# Reshaping an antibody Fv against ribonuclease P protein component 2

An arginine on a β-strand marked the middle of this site on ribonuclease P protein component 2 from Saccharolobus islandicus. In the starting complex, both antibody chains converged on it, VH with side chains and VL with side chains and backbone hydrogen bonds.

Target sequence: MNSIQLIIDIILILWLLILTVLYLRKKSLNLNIVKNKKIVRAKRYIVFYVIAESKVKGDDLERVVRNSLKDLLGNVWLNIANPKVVTYREDTQEGIISTNRIGYKAVLASLPFAKEINGNKILIVPRRTTGSLKKAKKLIGLK

Starting Fv: VH: QITLKESGPTLVKPTQTLTLTCTFSGFSLDDIEVYVSWIRQPPGKALEWLASIFLKDFKRYNPSLKSRLTVTKDTSKNQVVLTMTNMDPVDTATYYCARLDYMILDYWGQGTLVTVSS VL: DIQMTQSPSSLSTSVGDRVTITCRASQDIYEYLAWYQQKPGKAPKLLIYDADTLQSGVASRFSGSGSGTDFTFTISSLQPEDVATYFCQQYRQPIFTFGQGTKLEIK

The two are predicted to dock like this:
């Protein structure tokens, strides 16, 4: 009687532990899937104009935008927003930053901290945000 | 609630310097995409843009008036100040400050009439 | 630099009529055009920006269209409270210029 009752008690405790672990794993996995799916999929474009003392190249702008976001909010937000200068017109100093729905406000907040490129003072002035690259291209005079 | 209000003298003599202050509320000059512009309108005439201030180091002026204009800001007081030198009777106008948001003038002050006469 | 020319300079029409005002830029301003309403003794009020986008809180009878150099502002059915002067403004560059205005009156 005592040995059988002890075996039953041990089985019940193990069953409770297994159910608890499975519950916690399921809850954690569902939260991660929902967050990742919603966060990553929607593109957002920032149309901008550059005020600078001398002409600025697009590769320099992308580096400064990414560094400013990293310095302000760290590598986690840099990876979430993943801003890239996908189009830049040197003749008009107008361009497009590609990011996403979750990260674009962080990118916007970091733009004032992009103060200079190679000793030249710059100001990146955001003009519009849009989910459409086609609309963004029209806003800098491209088709 | 976003508001802007112009203040300063309503009467100025020729050759004097005009100083106007724009005081605003409901937004901050620390906002990343928000700036201030000055615009004037002579009685019965078209609007004329005077100046915009972006960051303390970055300003734009109407090229025809650039030598006479200075714009500055004091973010601690929510104020932008316009200075215009060597006033002339042709400068008689209503002077407005307006919020510049994403390069768009979306909110305007009520304006202040400045008369330049002897 | 960029001149804005409005047409007509004045317009008189009846309540309920469609009103059309045009604005021409001296060079390509893409879609960077705004329309303002100014009532006597008041500051200008933004109605439309980016050529065709209605500002929040603005009545749906107002609309805009165009790109490049030729732009159109429309009031689909004129109301008595729409008596005002209307201006276009370009903002492609941070050197802003305004049209000379169109005075709208009711017969």
């Amino acid at each position: 009687m005592n040995s059988i009752q002890l075996i039953i008690d041990i089985i019940l405790i193990l069953w409770l532990l297994i159910l608890t672990v499975l519950y916690l794993r399921k809850k954690s996995l569902n939260l991660n899937i929902v967050k990742n799916k919603k966060i990553v999929r929607a593109k957002r474009y920032i149309v901008f104009y550059v005020i600078a003392e001398s002409k600025v190249k697009g590769d320099d702008l992308e580096r400064v935008v990414r560094n400013s976001l990293k310095d302000l909010l760290g590598n986690v937000w840099l990876n979430i927003a993943n801003p890239k200068v996908v189009t830049y017109r040197e003749d008009t100093q107008e361009g497009i930053i590609s990011t996403n729905r979750i990260g674009y406000k962080a990118v916007l907040a970091s733009l004032p901290f992009a103060k200079e490129i190679n000793g030249n003072k710059i100001l990146i002035v955001p003009r519009r945000t849009t989910g459409s690259l086609k609309k963004a291209k029209k806003l800098i005079g491209l088709k | 609630q976003i508001t802007l209000k112009e203040s300063g003298p309503t009467l100025v003599k020729p050759t004097q310097t005009l100083t106007l202050t724009c005081t605003f509320s409901g937004f901050s000059l620390d906002d990343i995409e928000v700036y201030v512009s000055w615009i004037r309108q002579p009685p019965g005439k078209a609007l004329e843009w005077l100046a915009s201030i972006f960051l303390k180091d970055f300003k734009r002026y109407n090229p025809s008036l650039k030598s006479r204009l200075t714009v500055t800001k004091d973010t601690s007081k929510n104020q932008v100040v316009l200075t215009m030198t060597n006033m002339d009777p042709v400068d008689t106008a209503t002077y407005y400050c307006a919020r510049l948001d994403y390069m768009i003038l979306d909110y305007w002050g009520q304006g202040t009439l400045v008369t330049v006469s002897s | 630099d960029i001149q804005m020319t409005q047409s007509p300079s004045s317009l008189s029409t009846s309540v309920g009529d469609r009103v059309t005002i045009t604005c021409r830029a001296s060079q390509d301003i893409y879609e960077y055009l705004a329309w303002y309403q100014q009532k006597p003794g008041k500051a200008p009020k933004l109605l439309i920006y980016d050529a065709d986008t209605l500002q929040s809180g603005v009545a749906s009878r107002f609309s805009g269209s165009g790109s490049g150099t030729d732009f159109t502002f429309t009031i689909s059915s004129l109301q008595p409270e729409d008596v005002a002067t209307y201006f276009c403004q370009q903002y492609r560059q941070p050197i802003f210029t305004f049209g000379q205005g169109t005075k709208l009156e009711i017969k």

Every structure and binding change here was computed, not measured. Numbering runs sequentially along each chain rather than by an antibody scheme. Binder residues carry a VH or VL label, and unlabelled residues belong to the target.

## 1. VL p.Glu31Ile

VL Glu31, in CDR-L1, only grazed Lys138 and Leu139 on a target helix. The prediction was that isoleucine left the interface about as strong, so the starting design remained the running best. The new side chain settled against Leu139, but the pose shifted and CDR-H3 lost its packing against Arg127, perhaps cancelling any benefit.

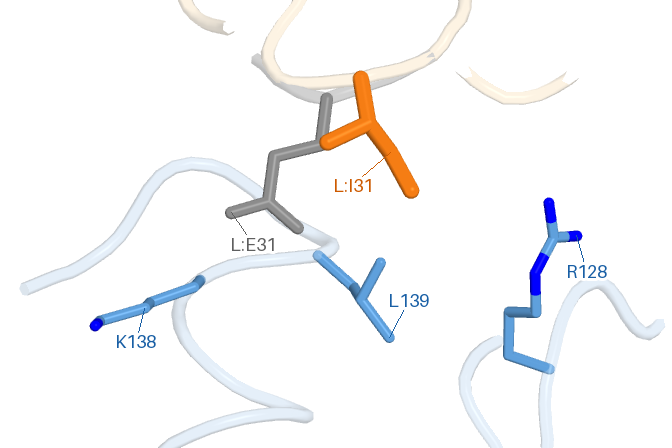
VL p.Glu31Ile, with the old side chain in gray, the new one in orange and target residues Arg128, Lys138 and Leu139 in blue. Only one of the repeated predictions is pictured each time, with dashes for its possible hydrogen bonds; the discussion ignores those that don't recur across predictions.

## 2. VH p.Phe58Glu + p.Arg60Leu

In CDR-H2, VH Phe58 lay across Ile51, Lys121, Ile122 and Leu123, while VH Arg60 brushed Ile51. The variant showed a loss of predicted affinity and was dropped. The leucine reached Ile51, but the glutamate kept only Leu123. A carboxylate probably suited this greasy patch poorly, although the two substitutions were not separated.

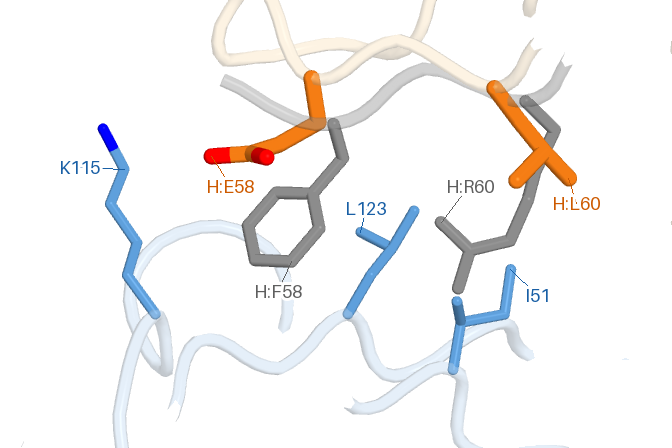
VH p.Phe58Glu + p.Arg60Leu near Ile51, Lys115 and Leu123, with the old binder laid onto the new pose.

## 3. VH p.Ile32Val + p.Tyr102Glu

VH Ile32 in CDR-H1 touched Ala109 and Pro112, and VH Tyr102 in CDR-H3 rested on Pro126 and Arg127. Under this pair, predicted affinity held steady, and neither was kept. The valine retained Pro112, while the glutamate traded the ring's packing for a backbone hydrogen bond to Arg128, which may have compensated.

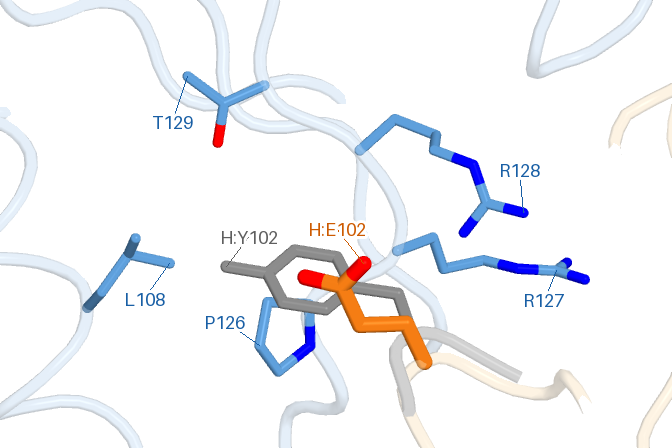
VH p.Tyr102Glu with Pro126, Arg127 and Arg128.

## 4. VL p.Pro94Met

VL Pro94, in CDR-L3, sat against Tyr49. Compared with the running best, methionine produced looser predicted binding, so proline stayed. The longer side chain reached Ile51 and Val125 as well, but VH Phe54 and VH Phe58 lost Ile51, and VH Leu55 lost Leu123. It seems to have crowded CDR-H2 off its patch.

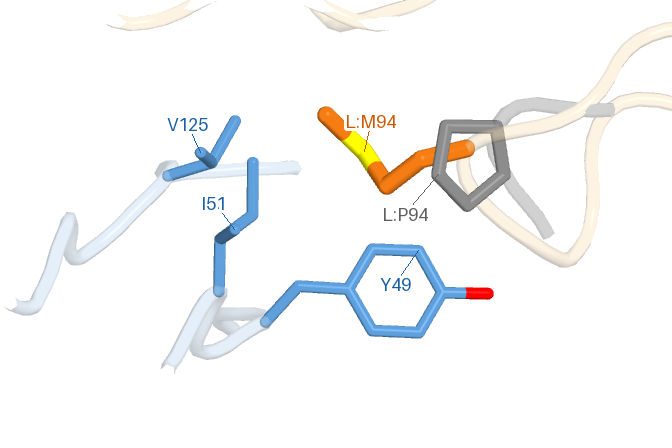
VL p.Pro94Met with Tyr49, Ile51 and Val125.

## 5. VH p.Tyr35Ile + VL p.Tyr32Phe

VH Tyr35 in CDR-H1 skimmed Leu123 and Val125. VL Tyr32 in CDR-L1 lay against Arg127 and Leu139 and hydrogen-bonded to the Leu139 backbone. With both replaced, the Fv was expected to bind less avidly and was set aside. The isoleucine found no steady contact, and the phenylalanine kept the packing without the hydrogen bond. The missing VL hydroxyl is a plausible cause, but either substitution could have been responsible.

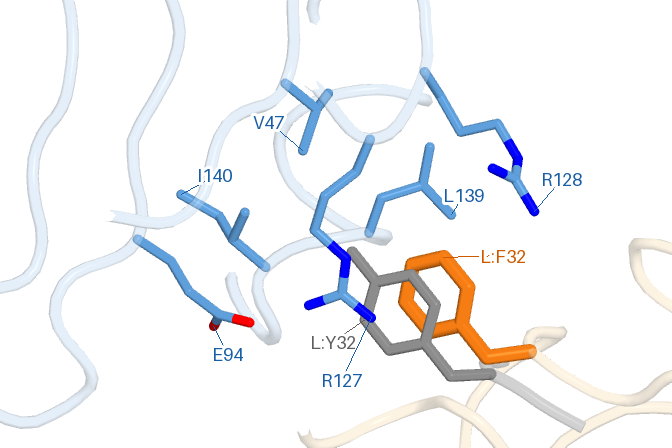
VL p.Tyr32Phe with Arg127, Arg128, Leu139 and Ile140.

## 6. VH p.Phe58Tyr

This step added a hydroxyl to the ring covering Ile51 and Lys121 through Leu123. It left predicted affinity as it was and was not adopted. The tyrosine hydrogen-bonded to the backbones of Lys115 and Ile122 but let go of Ile51. Those bonds may merely have repaid the cost of stripping water from the hydroxyl.

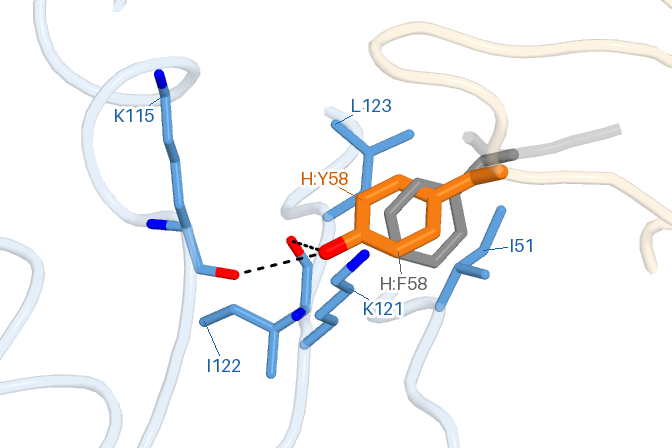
VH p.Phe58Tyr with Ile51, Lys115, Lys121, Ile122 and Leu123.

## 7. VL p.Tyr91Thr + p.Gln93Glu

In CDR-L3, VL Tyr91 made a backbone hydrogen bond to Arg127, and VL Gln93 had no steady target partner. The prediction was that the pair strengthened the interface, and it became the running best. The threonine preserved the backbone bond and the glutamate stayed unengaged, while VL Glu31 gained a salt bridge to Lys135. Contacts at the substituted positions did not explain the gain, and neither change could be credited alone.

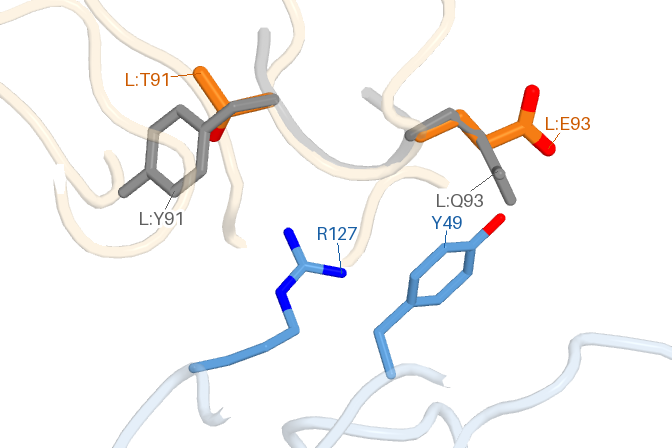
VL p.Tyr91Thr + p.Gln93Glu with Tyr49 and Arg127.

## 8. VH p.Met103Trp

VH Met103, in CDR-H3, now nestled among Tyr49, Val125 and Arg127. The tryptophan variant came out at parity in predicted affinity and was not retained. The indole met the same residues. Elsewhere VH Lys56 gained Leu123 as VH Phe54 lost it, suggesting that the bulk was absorbed by rearrangement without net benefit.

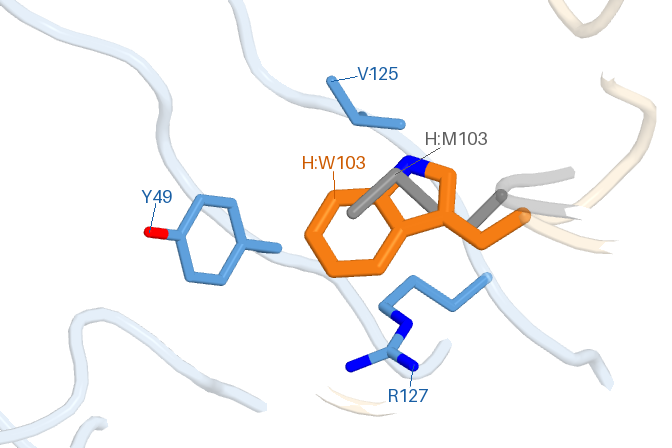
VH p.Met103Trp with Tyr49, Val125 and Arg127.

## 9. VH p.Met103Phe

The same methionine, still against Tyr49, Val125 and Arg127, was changed to phenylalanine. Compared with the running best, this produced tighter predicted binding and was carried forward. Its partners were unchanged, and VH Lys56 reached Leu123 without displacing VH Phe54. A rigid ring smaller than an indole probably fitted this surface best, and aromatic faces generally pair well with tyrosine and arginine.

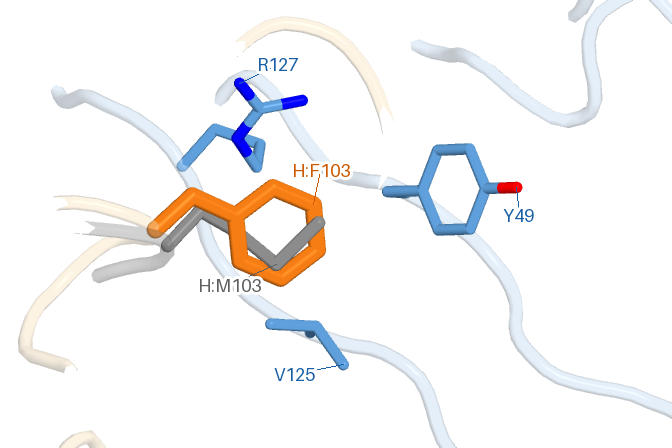
VH p.Met103Phe with Tyr49, Val125 and Arg127.

## 10. VL p.Glu31Ile

In the current running best, VL Glu31 leaned on Leu139. With isoleucine there, the Fv was expected to bind slightly more avidly, and the substitution was kept. The Leu139 contact remained, this time without the pose shift of step 1. An aliphatic neighbour likely suited the leucine, though the small advantage depended on the background.

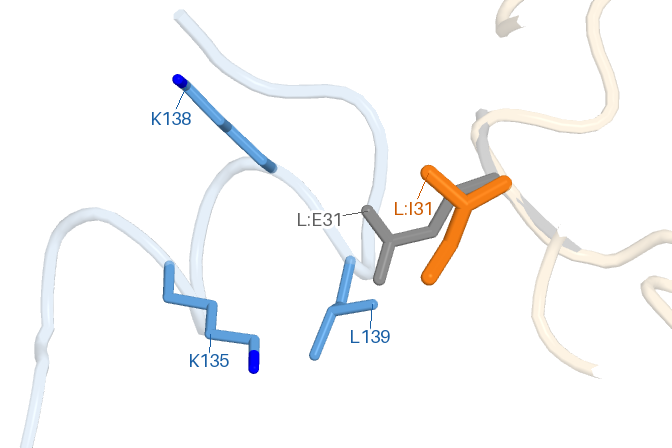
VL p.Glu31Ile with Lys135, Lys138 and Leu139.

## 11. VH p.Phe58Gly

Glycine removed the entire side chain spanning Ile51, Lys121, Ile122 and Leu123. This weakened predicted affinity and was rejected. The position lost steady contact, the pose moved, and VH Phe54 and VH Leu55 came off the patch too. VH Glu33 found a salt bridge to Lys105, apparently too little to replace a ring that braced the whole loop.

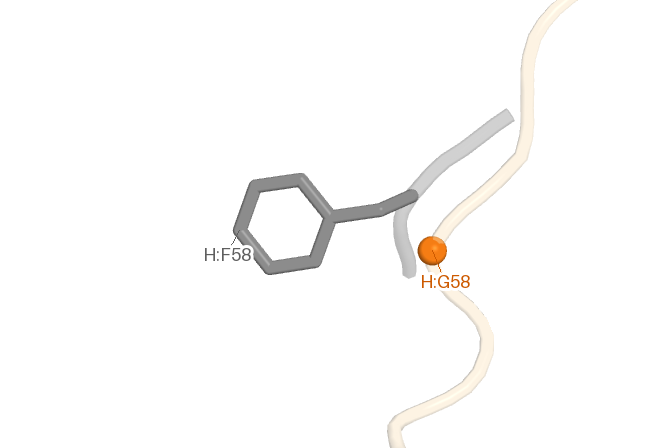
VH p.Phe58Gly, with the old binder laid onto the new pose and no target residue near enough to draw.

## 12. VH p.Phe58Tyr

Tyrosine again replaced the phenylalanine over Ile51 and Lys121 through Leu123, now in the updated background. The prediction was a weaker interface, so phenylalanine stayed. The tyrosine kept all that packing and added hydrogen bonds to the Lys121 and Ile122 backbones, so the contacts did not explain the loss. Burying the hydroxyl may have cost more here than in step 6.

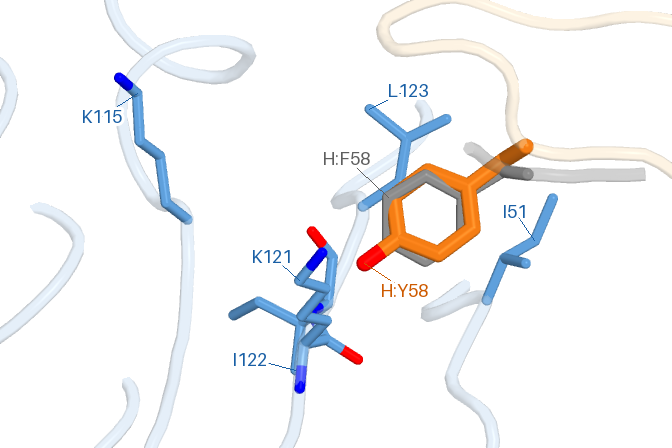
VH p.Phe58Tyr beside Ile51, Lys121, Ile122 and Leu123.

## 13. VL p.Arg92Tyr

VL Arg92, in CDR-L3, by now formed a salt bridge with Glu94 as well as its backbone hydrogen bond to Arg127. The tyrosine variant showed a large loss of predicted affinity and was discarded. It kept the backbone bond and both touched and hydrogen-bonded to Glu94, but VL Tyr30 lost its own bond to that glutamate. A neutral donor was apparently no substitute for the charge.

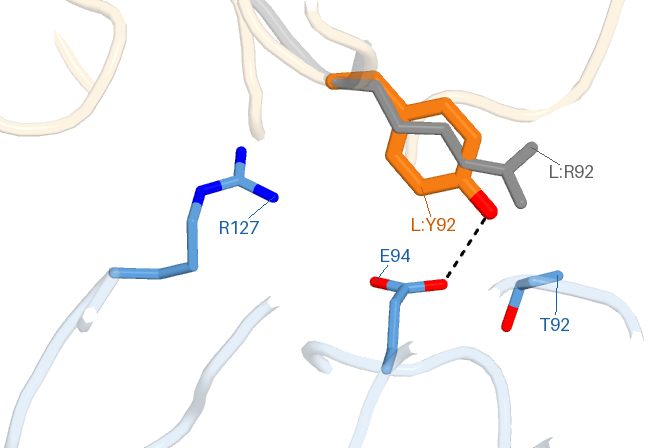
VL p.Arg92Tyr with target residues Thr92, Glu94 and Arg127.

## 14. VH p.Tyr102Glu

VH Tyr102 rested on Pro126 and Arg127, with a backbone hydrogen bond to Arg128. Under the glutamate substitution, predicted affinity held steady, and the running best was unchanged. The backbone bond survived, and a salt bridge to Arg128 replaced the ring's packing in what looked like an even trade.

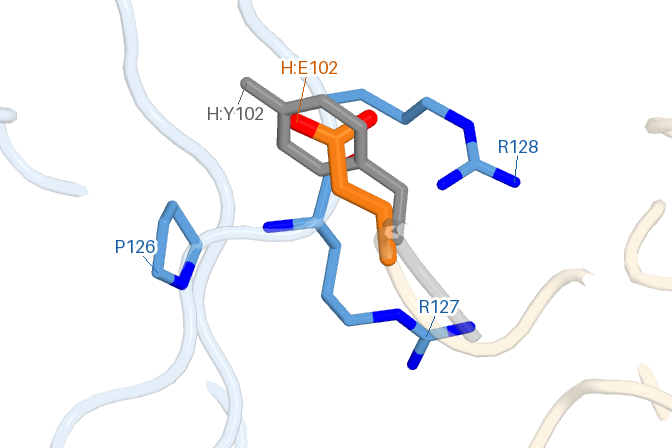
VH p.Tyr102Glu beside Pro126, Arg127 and Arg128.

## 15. VH p.Phe58Gly + VL p.Tyr30Arg

VH Phe58 covered the patch around Ile51 and Leu123. VL Tyr30, in CDR-L1, hydrogen-bonded to Glu94 and lay along Leu139, Ile140 and Gly141. Compared with the running best, replacing both produced far looser predicted binding, and the pair was dropped. The glycine again lacked steady contact. The arginine formed a salt bridge with Glu94 but came close to Arg89 and Arg127, so repulsion may have compounded the damage seen in step 11.

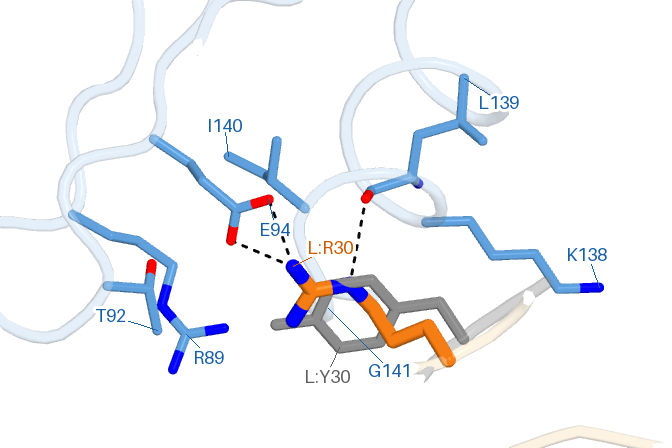
VL p.Tyr30Arg with Arg89, Glu94, Leu139, Ile140 and Gly141.

## 16. VL p.Arg92Gln

Glutamine next replaced the arginine that engaged Glu94 and Arg127. With it, the Fv was expected to bind less avidly, so arginine stayed. The backbone bond to Arg127 persisted, but the salt bridge became a hydrogen bond and VL Tyr30 again released Glu94. This too pointed to the missing charge.

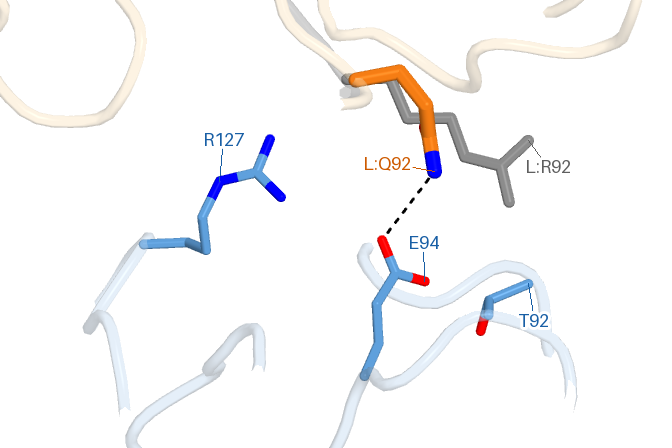
VL p.Arg92Gln with target residues Thr92, Glu94 and Arg127.

## 17. VL p.Arg92Leu

The same arginine, paired with Glu94 and backbone-bonded to Arg127, was changed to leucine. The prediction was a much weaker interface, and the variant was rejected. Only the backbone bond remained, and VL Tyr30 lost Glu94 once more. A hydrocarbon side chain presumably left that carboxylate poorly satisfied.

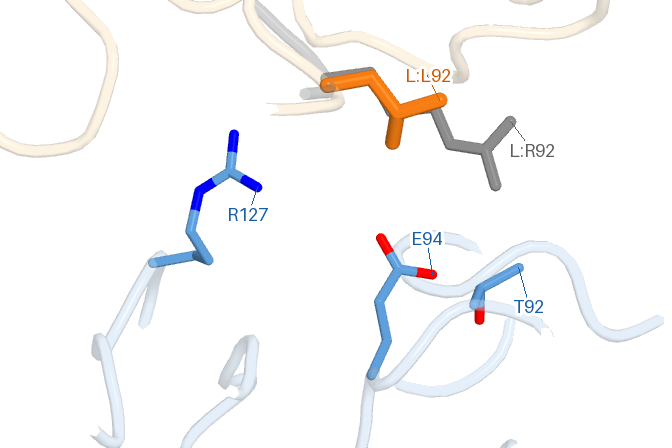
VL p.Arg92Leu with target residues Thr92, Glu94 and Arg127.

## 18. VL p.Glu93Arg

VL Glu93, introduced in step 7, had no steady target contact. Reversing its charge left predicted affinity as it was, and glutamate was retained. The arginine reached Tyr49, and CDR-H1 picked up Ile8 and Ile11, to no evident advantage. Charge at this position seemed to matter little.

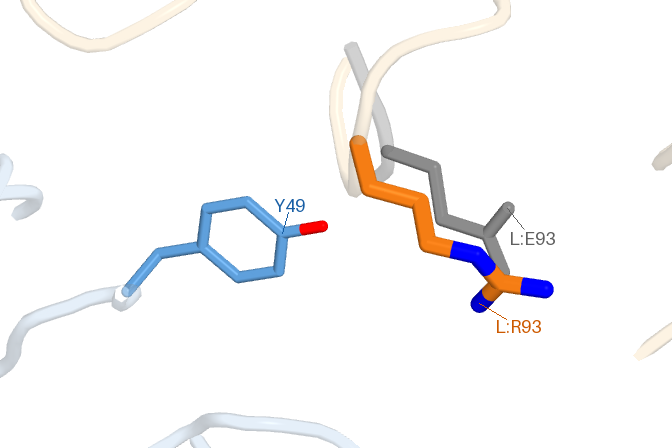
VL p.Glu93Arg near Tyr49, with the old binder laid onto the new pose.

## The final design and what the target wants

The best design came from step 10 and carried VH p.Met103Phe together with VL p.Glu31Ile + p.Tyr91Thr + p.Gln93Glu. Its predicted binding was far better than that of the starting Fv, although the modelled interface was only moderately confident.

Final Fv: VH: QITLKESGPTLVKPTQTLTLTCTFSGFSLDDIEVYVSWIRQPPGKALEWLASIFLKDFKRYNPSLKSRLTVTKDTSKNQVVLTMTNMDPVDTATYYCARLDYFILDYWGQGTLVTVSS VL: DIQMTQSPSSLSTSVGDRVTITCRASQDIYIYLAWYQQKPGKAPKLLIYDADTLQSGVASRFSGSGSGTDFTFTISSLQPEDVATYFCQQTREPIFTFGQGTKLEIK

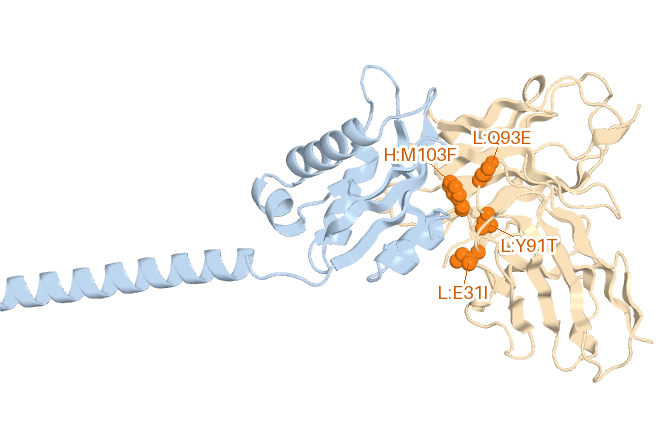
The whole final complex, with the target in pale blue, the binder in pale orange and side chains that differ from the start as orange spheres.

In VH, the predictions favored phenylalanine at two positions: VH 58, covering Ile51 and Leu123 alongside VH Phe54, and VH 103, against Tyr49 and Arg127. In VL, they favored arginine at VL 92 to pair with Glu94, while the CDR-L3 backbone held Arg127. They also favored VL Thr91 with VL Glu93 as a pair and, slightly, isoleucine at VL 31. VL Tyr30 and VL Tyr32 looked worth keeping for their hydrogen bonds, though neither was changed alone. VH 102 and VL 93 each tolerated a very different side chain.

The predictions argued against a neutral residue at VL 92, removing or hydroxylating the ring at VH 58, methionine in place of VL Pro94 and, more tentatively, a positive charge at VL 30 beside the target's arginines.